# Design review: a minibinder against a DUF2023 protein

The target was a DUF2023 domain-containing protein from Hyphomicrobiales.

Target sequence: MDQPDPVISVSGRIVNHSLYELDKGVRQLFMLTVSWADLPGVVARLGAERVDHYVHRLNDSRVNLFFGRPALVETVRRFVDKPLCELTAEEDFMLGALLGYDREQQCRRYLERTATAEHRDHAAGAAASPVSLC

Starting binder sequence: SEIEEMIETRIEFLIDLLENLLITIIEFGQAVQKAIENGGEELEETINEYISEILIIINQIQLTKNKIEELIEQL

Folding the sequences together gives this model.
């Protein structure tokens, strides 16, 4: 039971605090980008707490780890099956809402994205939401 | 008090998020440098992937900051 703790990784500390907020009901879905090397330890921690998760590959070095309440994790699993930059304006809005982002800010971003789509691609892209940059 | 403990916990979280952001920015610069050294292959993909991650961390920081401010109003 004595685990050397030379430094709990930044990812591990963020997971611990996220689990605290989940327990308090402040937020119900979290996303954390972690290295492939750190992933097994984080998944084991989530398993010990009986918290659902979904691993979304980002690249050869890192993954996006979604975790939280079962219904929210399953919803993310169904539409986040592509790079985040390829989410539609509607999918991006849904993800931001599930992550607990400010509703008015999400609405403003959605309006900006759908207005840009109407004015076509030859303009440099409008600022994407924090969840999507493509 | 309970509110003060909630604030303290979230300040610790904010510090961890800022550390994560710093680490991610450093890794971003290193990944861009490597992509350039490799003839620019995958440079755009690398930039897009890291910028997406950075913006998510910034949003988490903003949410945590807003919660701290809300809790301070309750003191």
């Amino acid at each position: 039971m004595d685990q050397p703790d030379p430094v709990i990784s930044v990812s591990g500390r963020i997971v611990n605090h996220s689990l605290y907020e989940l327990d308090k009901g402040v937020r119900q879905l979290f996303m954390l980008t972690v290295s492939w090397a750190d992933l097994p330890g984080v998944v084991a921690r989530l398993g010990a707490e009986r918290v659902d998760h979904y691993v979304h590959r980002l690249n050869d070095s890192r993954v996006n780890l979604f975790f939280g309440r079962p219904a929210l994790v399953e919803t993310v699993r169904r539409f986040v099956d592509k790079p985040l930059c390829e989410l539609t304006a509607e999918e991006d809005f849904m993800l931001g809402a599930l992550l607990g982002y400010d509703r008015e800010q999400q609405c403003r971003r959605y309006l900006e994205r759908t207005a840009t789509a109407e004015h076509r691609d030859h303009a440099a892209g409008a600022a994407a939401s924090p969840v999507s940059l493509c | 008090s309970e509110i003060e403990e909630m604030i303290e916990t979230r300040i610790e979280f904010l510090i961890d998020l800022l550390e994560n952001l710093l680490i991610t920015i450093i890794e971003f610069g290193q990944a861009v440098q490597k992509a350039i050294e490799n003839g620019g292959e995958e440079l755009e993909e690398t930039i897009n992937e890291y910028i997406s991650e950075i913006l998510i961390i910034i949003n988490q920081i903003q949410l945590t900051k807003n919660k701290i401010e809300e809790l301070i109003e309750q003191l």

All structures and binding effects here are a prediction model's plausible guesses, not measurements.

## R10N/N59H

R10N/N59H left predicted binding about the same, so the starting design remained the reference. On binder helix 1, Arg10 had formed a salt bridge with target Glu21, whereas the shorter, neutral Asn10 only grazed target His17. On helix 2, His59 lay against target Tyr101 as Asn59 had. The salt bridge seemed dispensable, although a new hydrogen bond from binder Thr24 to target Arg62 may have compensated.

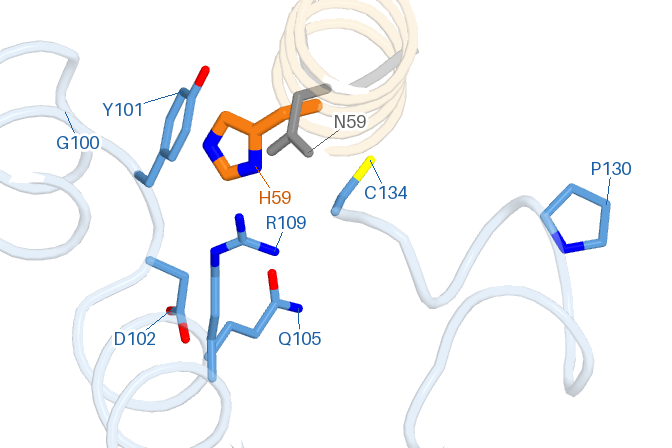
N59H, with the old side chain in gray, the new one in orange, and target residues including Tyr101 and Gln105 in blue. Only one of the repeated predictions is pictured each time, with dashes for its possible hydrogen bonds; the text goes by what most predictions agree on, which may be fewer bonds.

## E19N

The E19N variant was a poorer predicted binder and was dropped. Glu19, on binder helix 1, had rested against target Val10 and paired with the charge of target Arg13. Asparagine is shorter and cannot form that salt bridge, a likely cause, though the variant's placement was too uncertain to show its contacts.

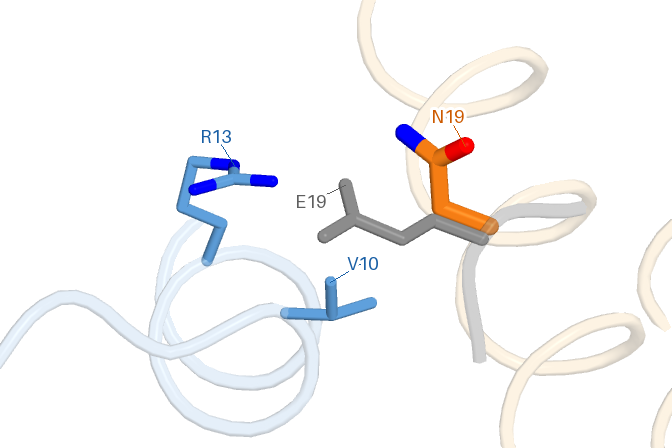
E19N beside target Val10 and Arg13.

## L17E

L17E made predicted binding much weaker and was discarded. Leu17, on binder helix 1, had made a hydrophobic contact with target Ile14, and the model found no reliable binding arrangement for the variant. Burying a carboxylate against that nonpolar side chain was probably costly.

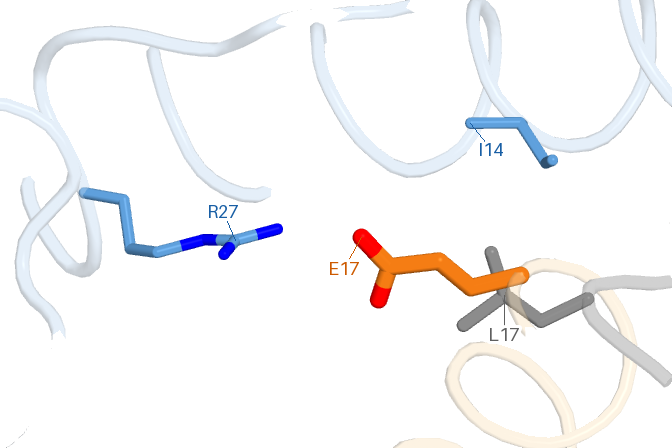
L17E with target Ile14 and Arg27.

## I56Y

I56Y gave a better predicted binder and became the reference. On binder helix 2, Ile56 had contacted only target Met31. Tyrosine kept that contact, reached target Leu84, Leu95, Leu99 and Tyr101, and added a hydrogen bond to Asp92 and a backbone hydrogen bond with Tyr101. The ring apparently filled a hydrophobic pocket that also offered a polar partner for its hydroxyl.

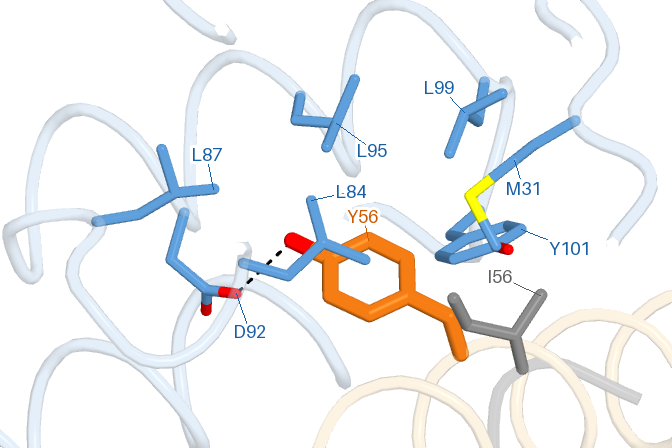
I56Y among target Met31, Leu84, Asp92, Leu95, Leu99 and Tyr101.

## L63Y

With L63Y, the design was about as likely to bind, by the model, and the mutation was not kept. Leucine and tyrosine at this binder helix 2 position both leaned on target Arg27, so the larger side chain had found no new partner.

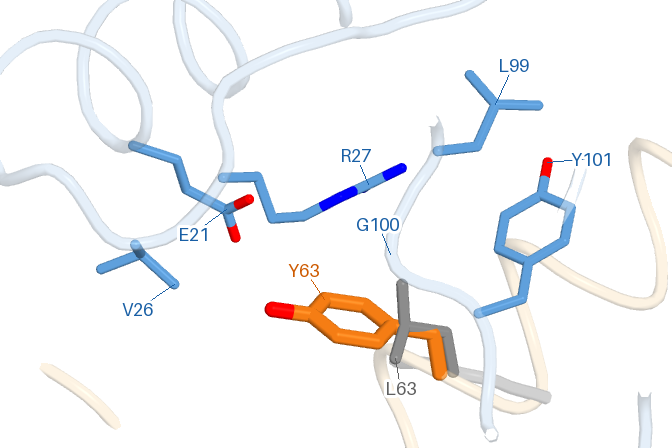
L63Y near target Glu21, Val26 and Arg27.

## D16E/N59Q

Predicted binding was weaker for D16E/N59Q, and the reference stood. Each mutation lengthened a binder side chain by a methylene. Glu16, on helix 1, retained the salt bridge to target Arg13 and the contact with Ile14, while binder Gln59 still met target Tyr101. These unchanged contacts did not explain the decline.

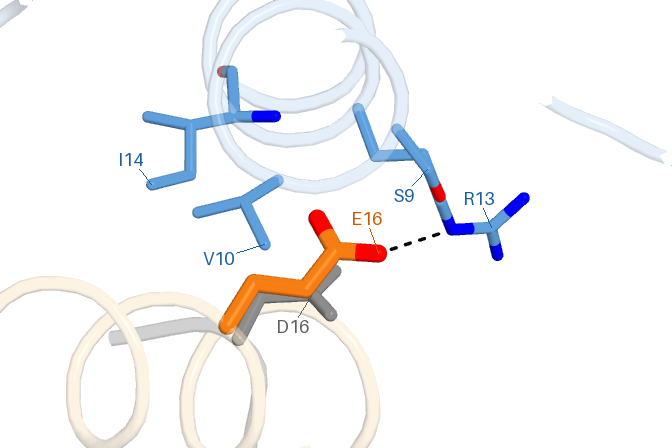
D16E with target Val10, Arg13 and Ile14.

## R10V

R10V made no appreciable difference to predicted binding and was not adopted. The binder gave up Arg10's salt bridge to target Glu21, and valine only brushed target His17. As a single substitution, this was more direct evidence that the arginine contributed little.

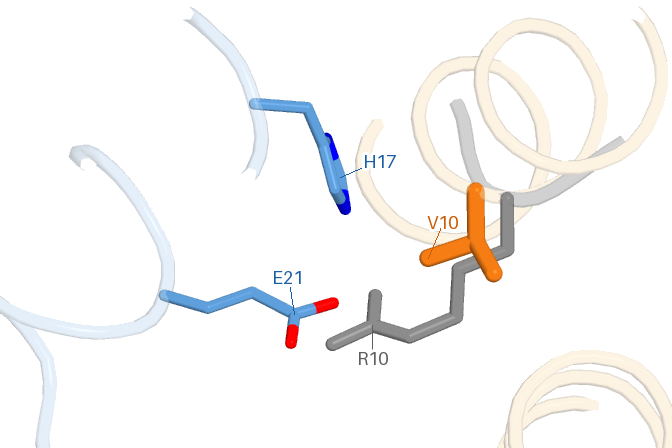
R10V beside target His17 and Glu21.

## Y50H

The Y50H variant was less likely to bind, by the model, and was set aside. Tyr50, on binder helix 2, had only marginal contact with target Asn59, and histidine made no consistent contact at all. So small a loss hardly explained the result; the larger ring may have helped support the binder's own structure.

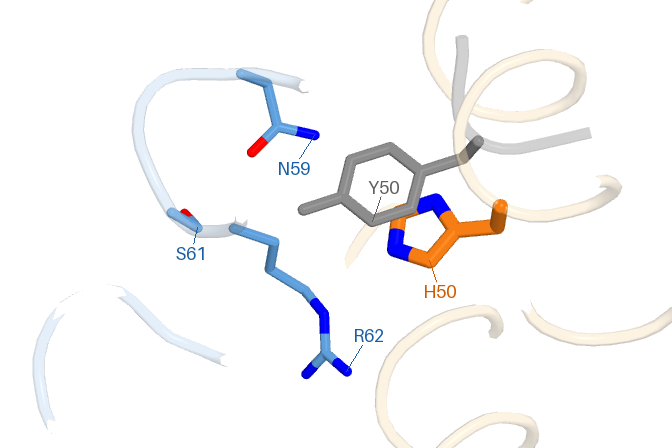
Y50H near target Asn59, Ser61 and Arg62.

## F13Y/S52M

F13Y/S52M produced a much poorer predicted binder, and neither mutation was kept. Binder Phe13, on helix 1, had nestled against target Ile14 and His17, and binder Ser52, on helix 2, against target Leu84 and Cys85. The variant could not be placed with confidence. A buried hydroxyl at position 13 or excess bulk at 52 could have been responsible, but the two were not separated.

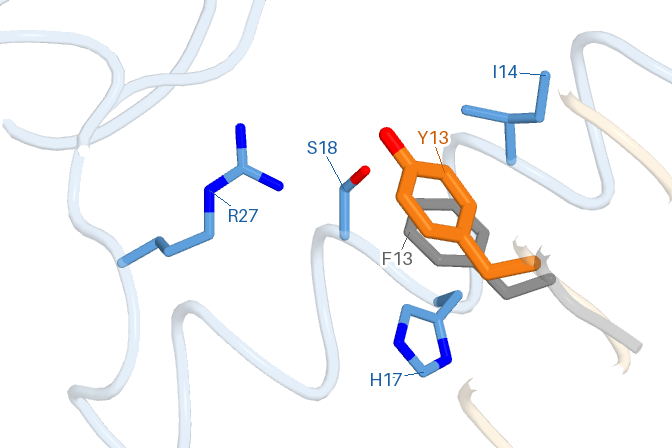
F13Y, with the variant laid onto the earlier design's pose, near target Ile14, His17, Ser18 and Arg27.

## D16E/Y56S

D16E/Y56S weakened predicted binding, leaving the reference unchanged. Binder Glu16 held the salt bridge to target Arg13 but no longer met Ile14. Binder Ser56 hydrogen-bonded to target Tyr101, yet lost the tyrosine's hydrophobic contacts and its bond to target Asp92. Emptying that pocket was a plausible cause, although D16E could have contributed.

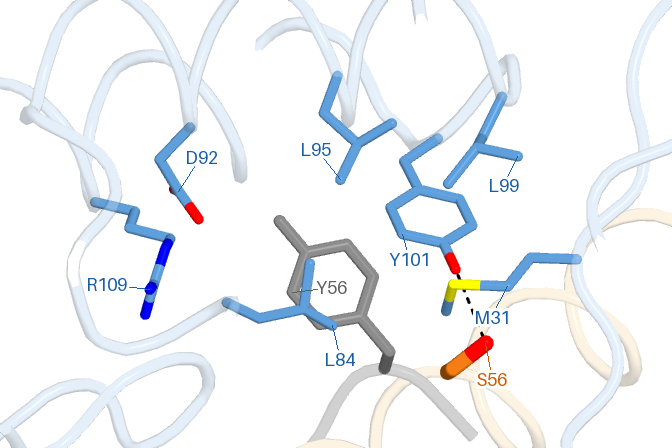
Y56S among target Met31, Leu84, Asp92, Leu95 and Tyr101.

## E53I

Predicted binding was stronger with E53I, which joined I56Y in the reference. On binder helix 2, Glu53 had hydrogen-bonded to target Thr33 and Asn64 while lying against Thr33 and Leu58. Isoleucine kept the packing and gave up the hydrogen bonds. This patch seemed to prefer a nonpolar group, perhaps because those bonds had not repaid the cost of stripping water from a carboxylate.

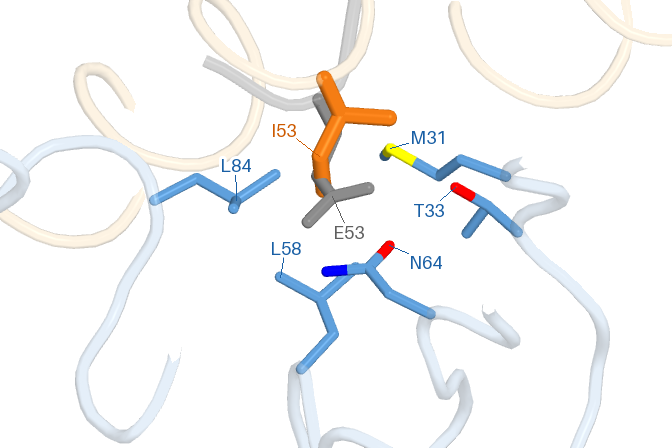
E53I with target Thr33, Leu58 and Asn64.

## R10Y

R10Y made the design more likely to bind, by the model, and was carried forward. By this stage binder Arg10 only skimmed target Val26. Tyrosine lay against target His17 and Glu21 and hydrogen-bonded to the latter. A broad ring with a polar tip apparently used a surface that asparagine and valine had scarcely reached.

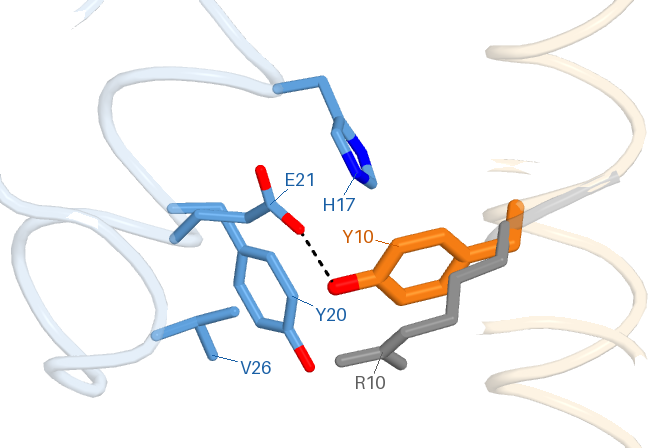
R10Y beside target His17, Tyr20, Glu21 and Val26.

## E45K/N59G

The E45K/N59G variant was a better predicted binder and became the reference. Both positions lay on binder helix 2, where neither Glu45 nor Lys45 made lasting contact with the target. Gly59 largely relinquished the asparagine's contact with target Tyr101, and binder Gln60 now settled against that ring. Removing the side chain may have eased the fit, but the charge reversal at position 45 could also have mattered.

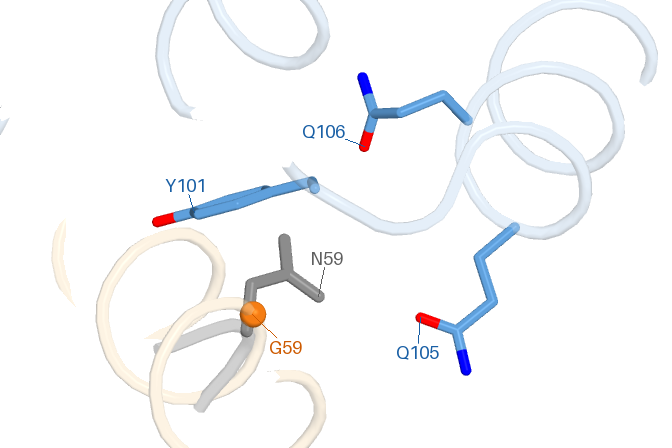
N59G near target Tyr101, Gln105 and Gln106.

## L55W

Predicted binding was essentially unchanged by L55W, so leucine stayed. On binder helix 2, Leu55 had just reached target Arg109, whereas tryptophan made fuller contact with it. Covering more of this flexible, charged side chain apparently brought no net benefit.

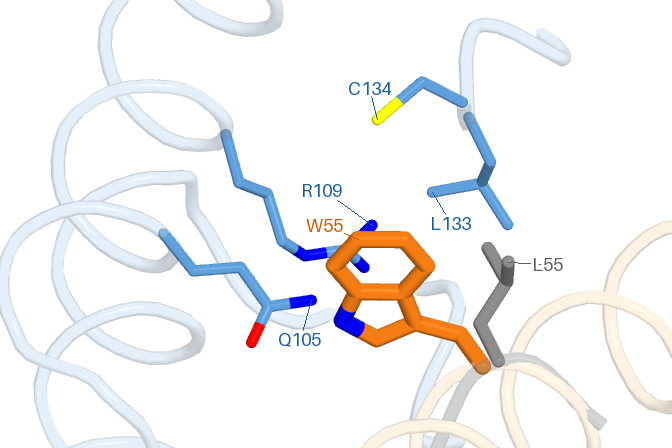
L55W with target Gln105, Arg109, Leu133 and Cys134.

## Y10T/S52F

Y10T/S52F was far less likely to bind, by the model, and was discarded. Binder Thr10 lost the tyrosine's packing and hydrogen bond with target Glu21 and made only glancing contact with His17. Binder Phe52 still met target Leu84 and Cys85 and extended to Arg113. Since small residues at position 10 had been tolerated earlier, crowding at 52 may have compounded the loss of Tyr10, though neither mutation was tested alone.

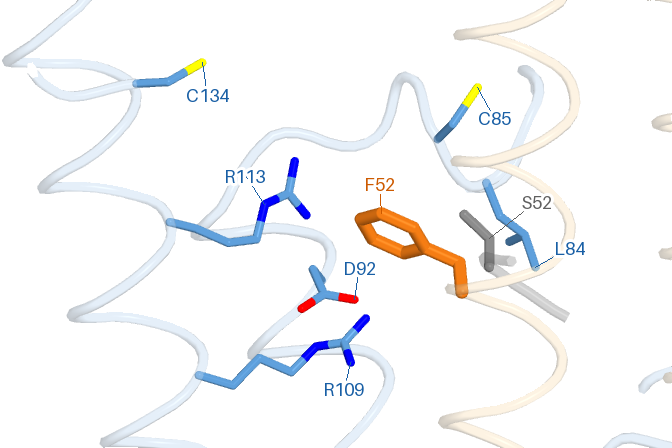
S52F among target Leu84, Cys85, Arg109 and Arg113.

## I57E/L63Y

I57E/L63Y strengthened predicted binding, and both mutations entered the reference. On binder helix 2, Ile57 had lacked a consistent target partner, and Glu57 only grazed target Thr33. Binder Leu63 had contacted target Arg27 and Gly100; tyrosine kept Arg27 and both touched and hydrogen-bonded to target Glu21. Binder Gln60 and Asn66 also gained hydrogen bonds, to target Arg27 and Asp102 respectively. This polar network probably helped, but L63Y alone had been neutral earlier, so the gain may have depended on Glu57 or on the mutations adopted since.

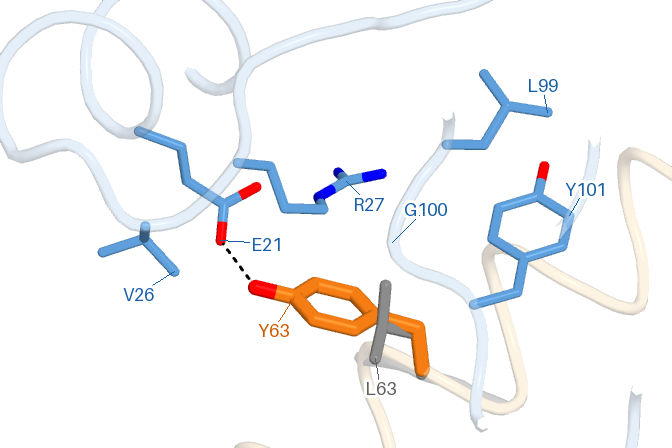
L63Y with target Glu21, Arg27, Gly100 and Tyr101.

## Y50T

Y50T yielded a much poorer predicted binder and was not kept. Binder Tyr50 had by now formed a hydrogen bond to target Asn59. Threonine made no persistent target contact, and the binder adopted a different pose. Together with Y50H, this suggested that the tyrosine helped set the binding geometry; threonine's branched side chain is also less suited to a helix.

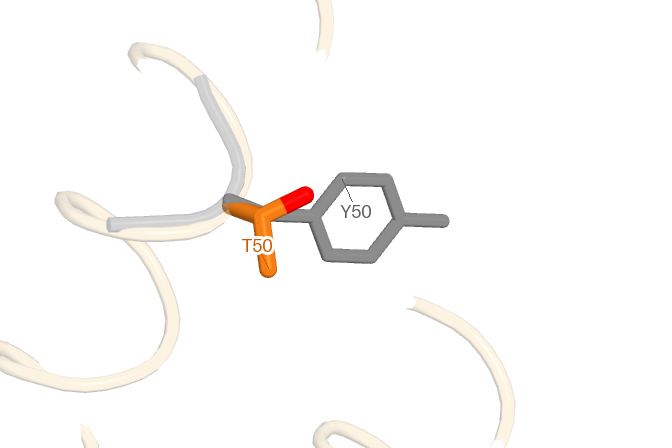
Y50T, with the old binder laid onto the new pose and no target residue close enough to draw.

## R10Y/E45K/E53I/I56Y/I57E/N59G/L63Y

The best design overall was the reference established by I57E/L63Y. It was a far better predicted binder than the starting design, with a confidently modelled interface.

Final binder sequence: SEIEEMIETYIEFLIDLLENLLITIIEFGQAVQKAIENGGEELEKTINEYISIILYEIGQIQYTKNKIEELIEQL

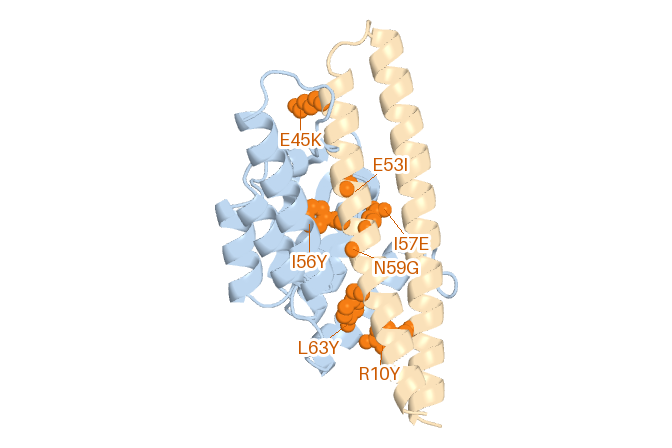
The whole final complex, with the target in pale blue, the binder in pale orange and side chains that differ from the start as orange spheres.

## What the predictions favored

On binder helix 2, the predictions favored a tyrosine at position 56, reaching into the target pocket of Met31, Leu84, Leu95 and Leu99 and bonding to Asp92. They also favored nonpolar isoleucine at 53, against target Leu58, and tyrosine at 50, despite its sparse contacts. Binder Gly59 and Tyr63 accompanied hydrogen bonds to target Glu21, Arg27 and Asp102, but like Lys45 and Glu57 they appeared in improvements only as members of pairs.

On binder helix 1, the preferred pattern was tyrosine at 10 against target His17 and Glu21, hydrophobic side chains at 13 and 17 over target Ile14, and acidic ones at 16 and 19 beside target Arg13.

The predictions argued against a negative charge at binder position 17, a short neutral amide at 19, and smaller replacements for Tyr50. Paired mutations gave less direct warnings: both variants that enlarged binder Ser52 were much poorer predicted binders, and those carrying D16E, F13Y, Y10T or Y56S also lost ground. Overall, the model preferred aromatic rings where both packing and a hydrogen-bond partner were within reach, with a small side chain left facing target Leu84 and Cys85.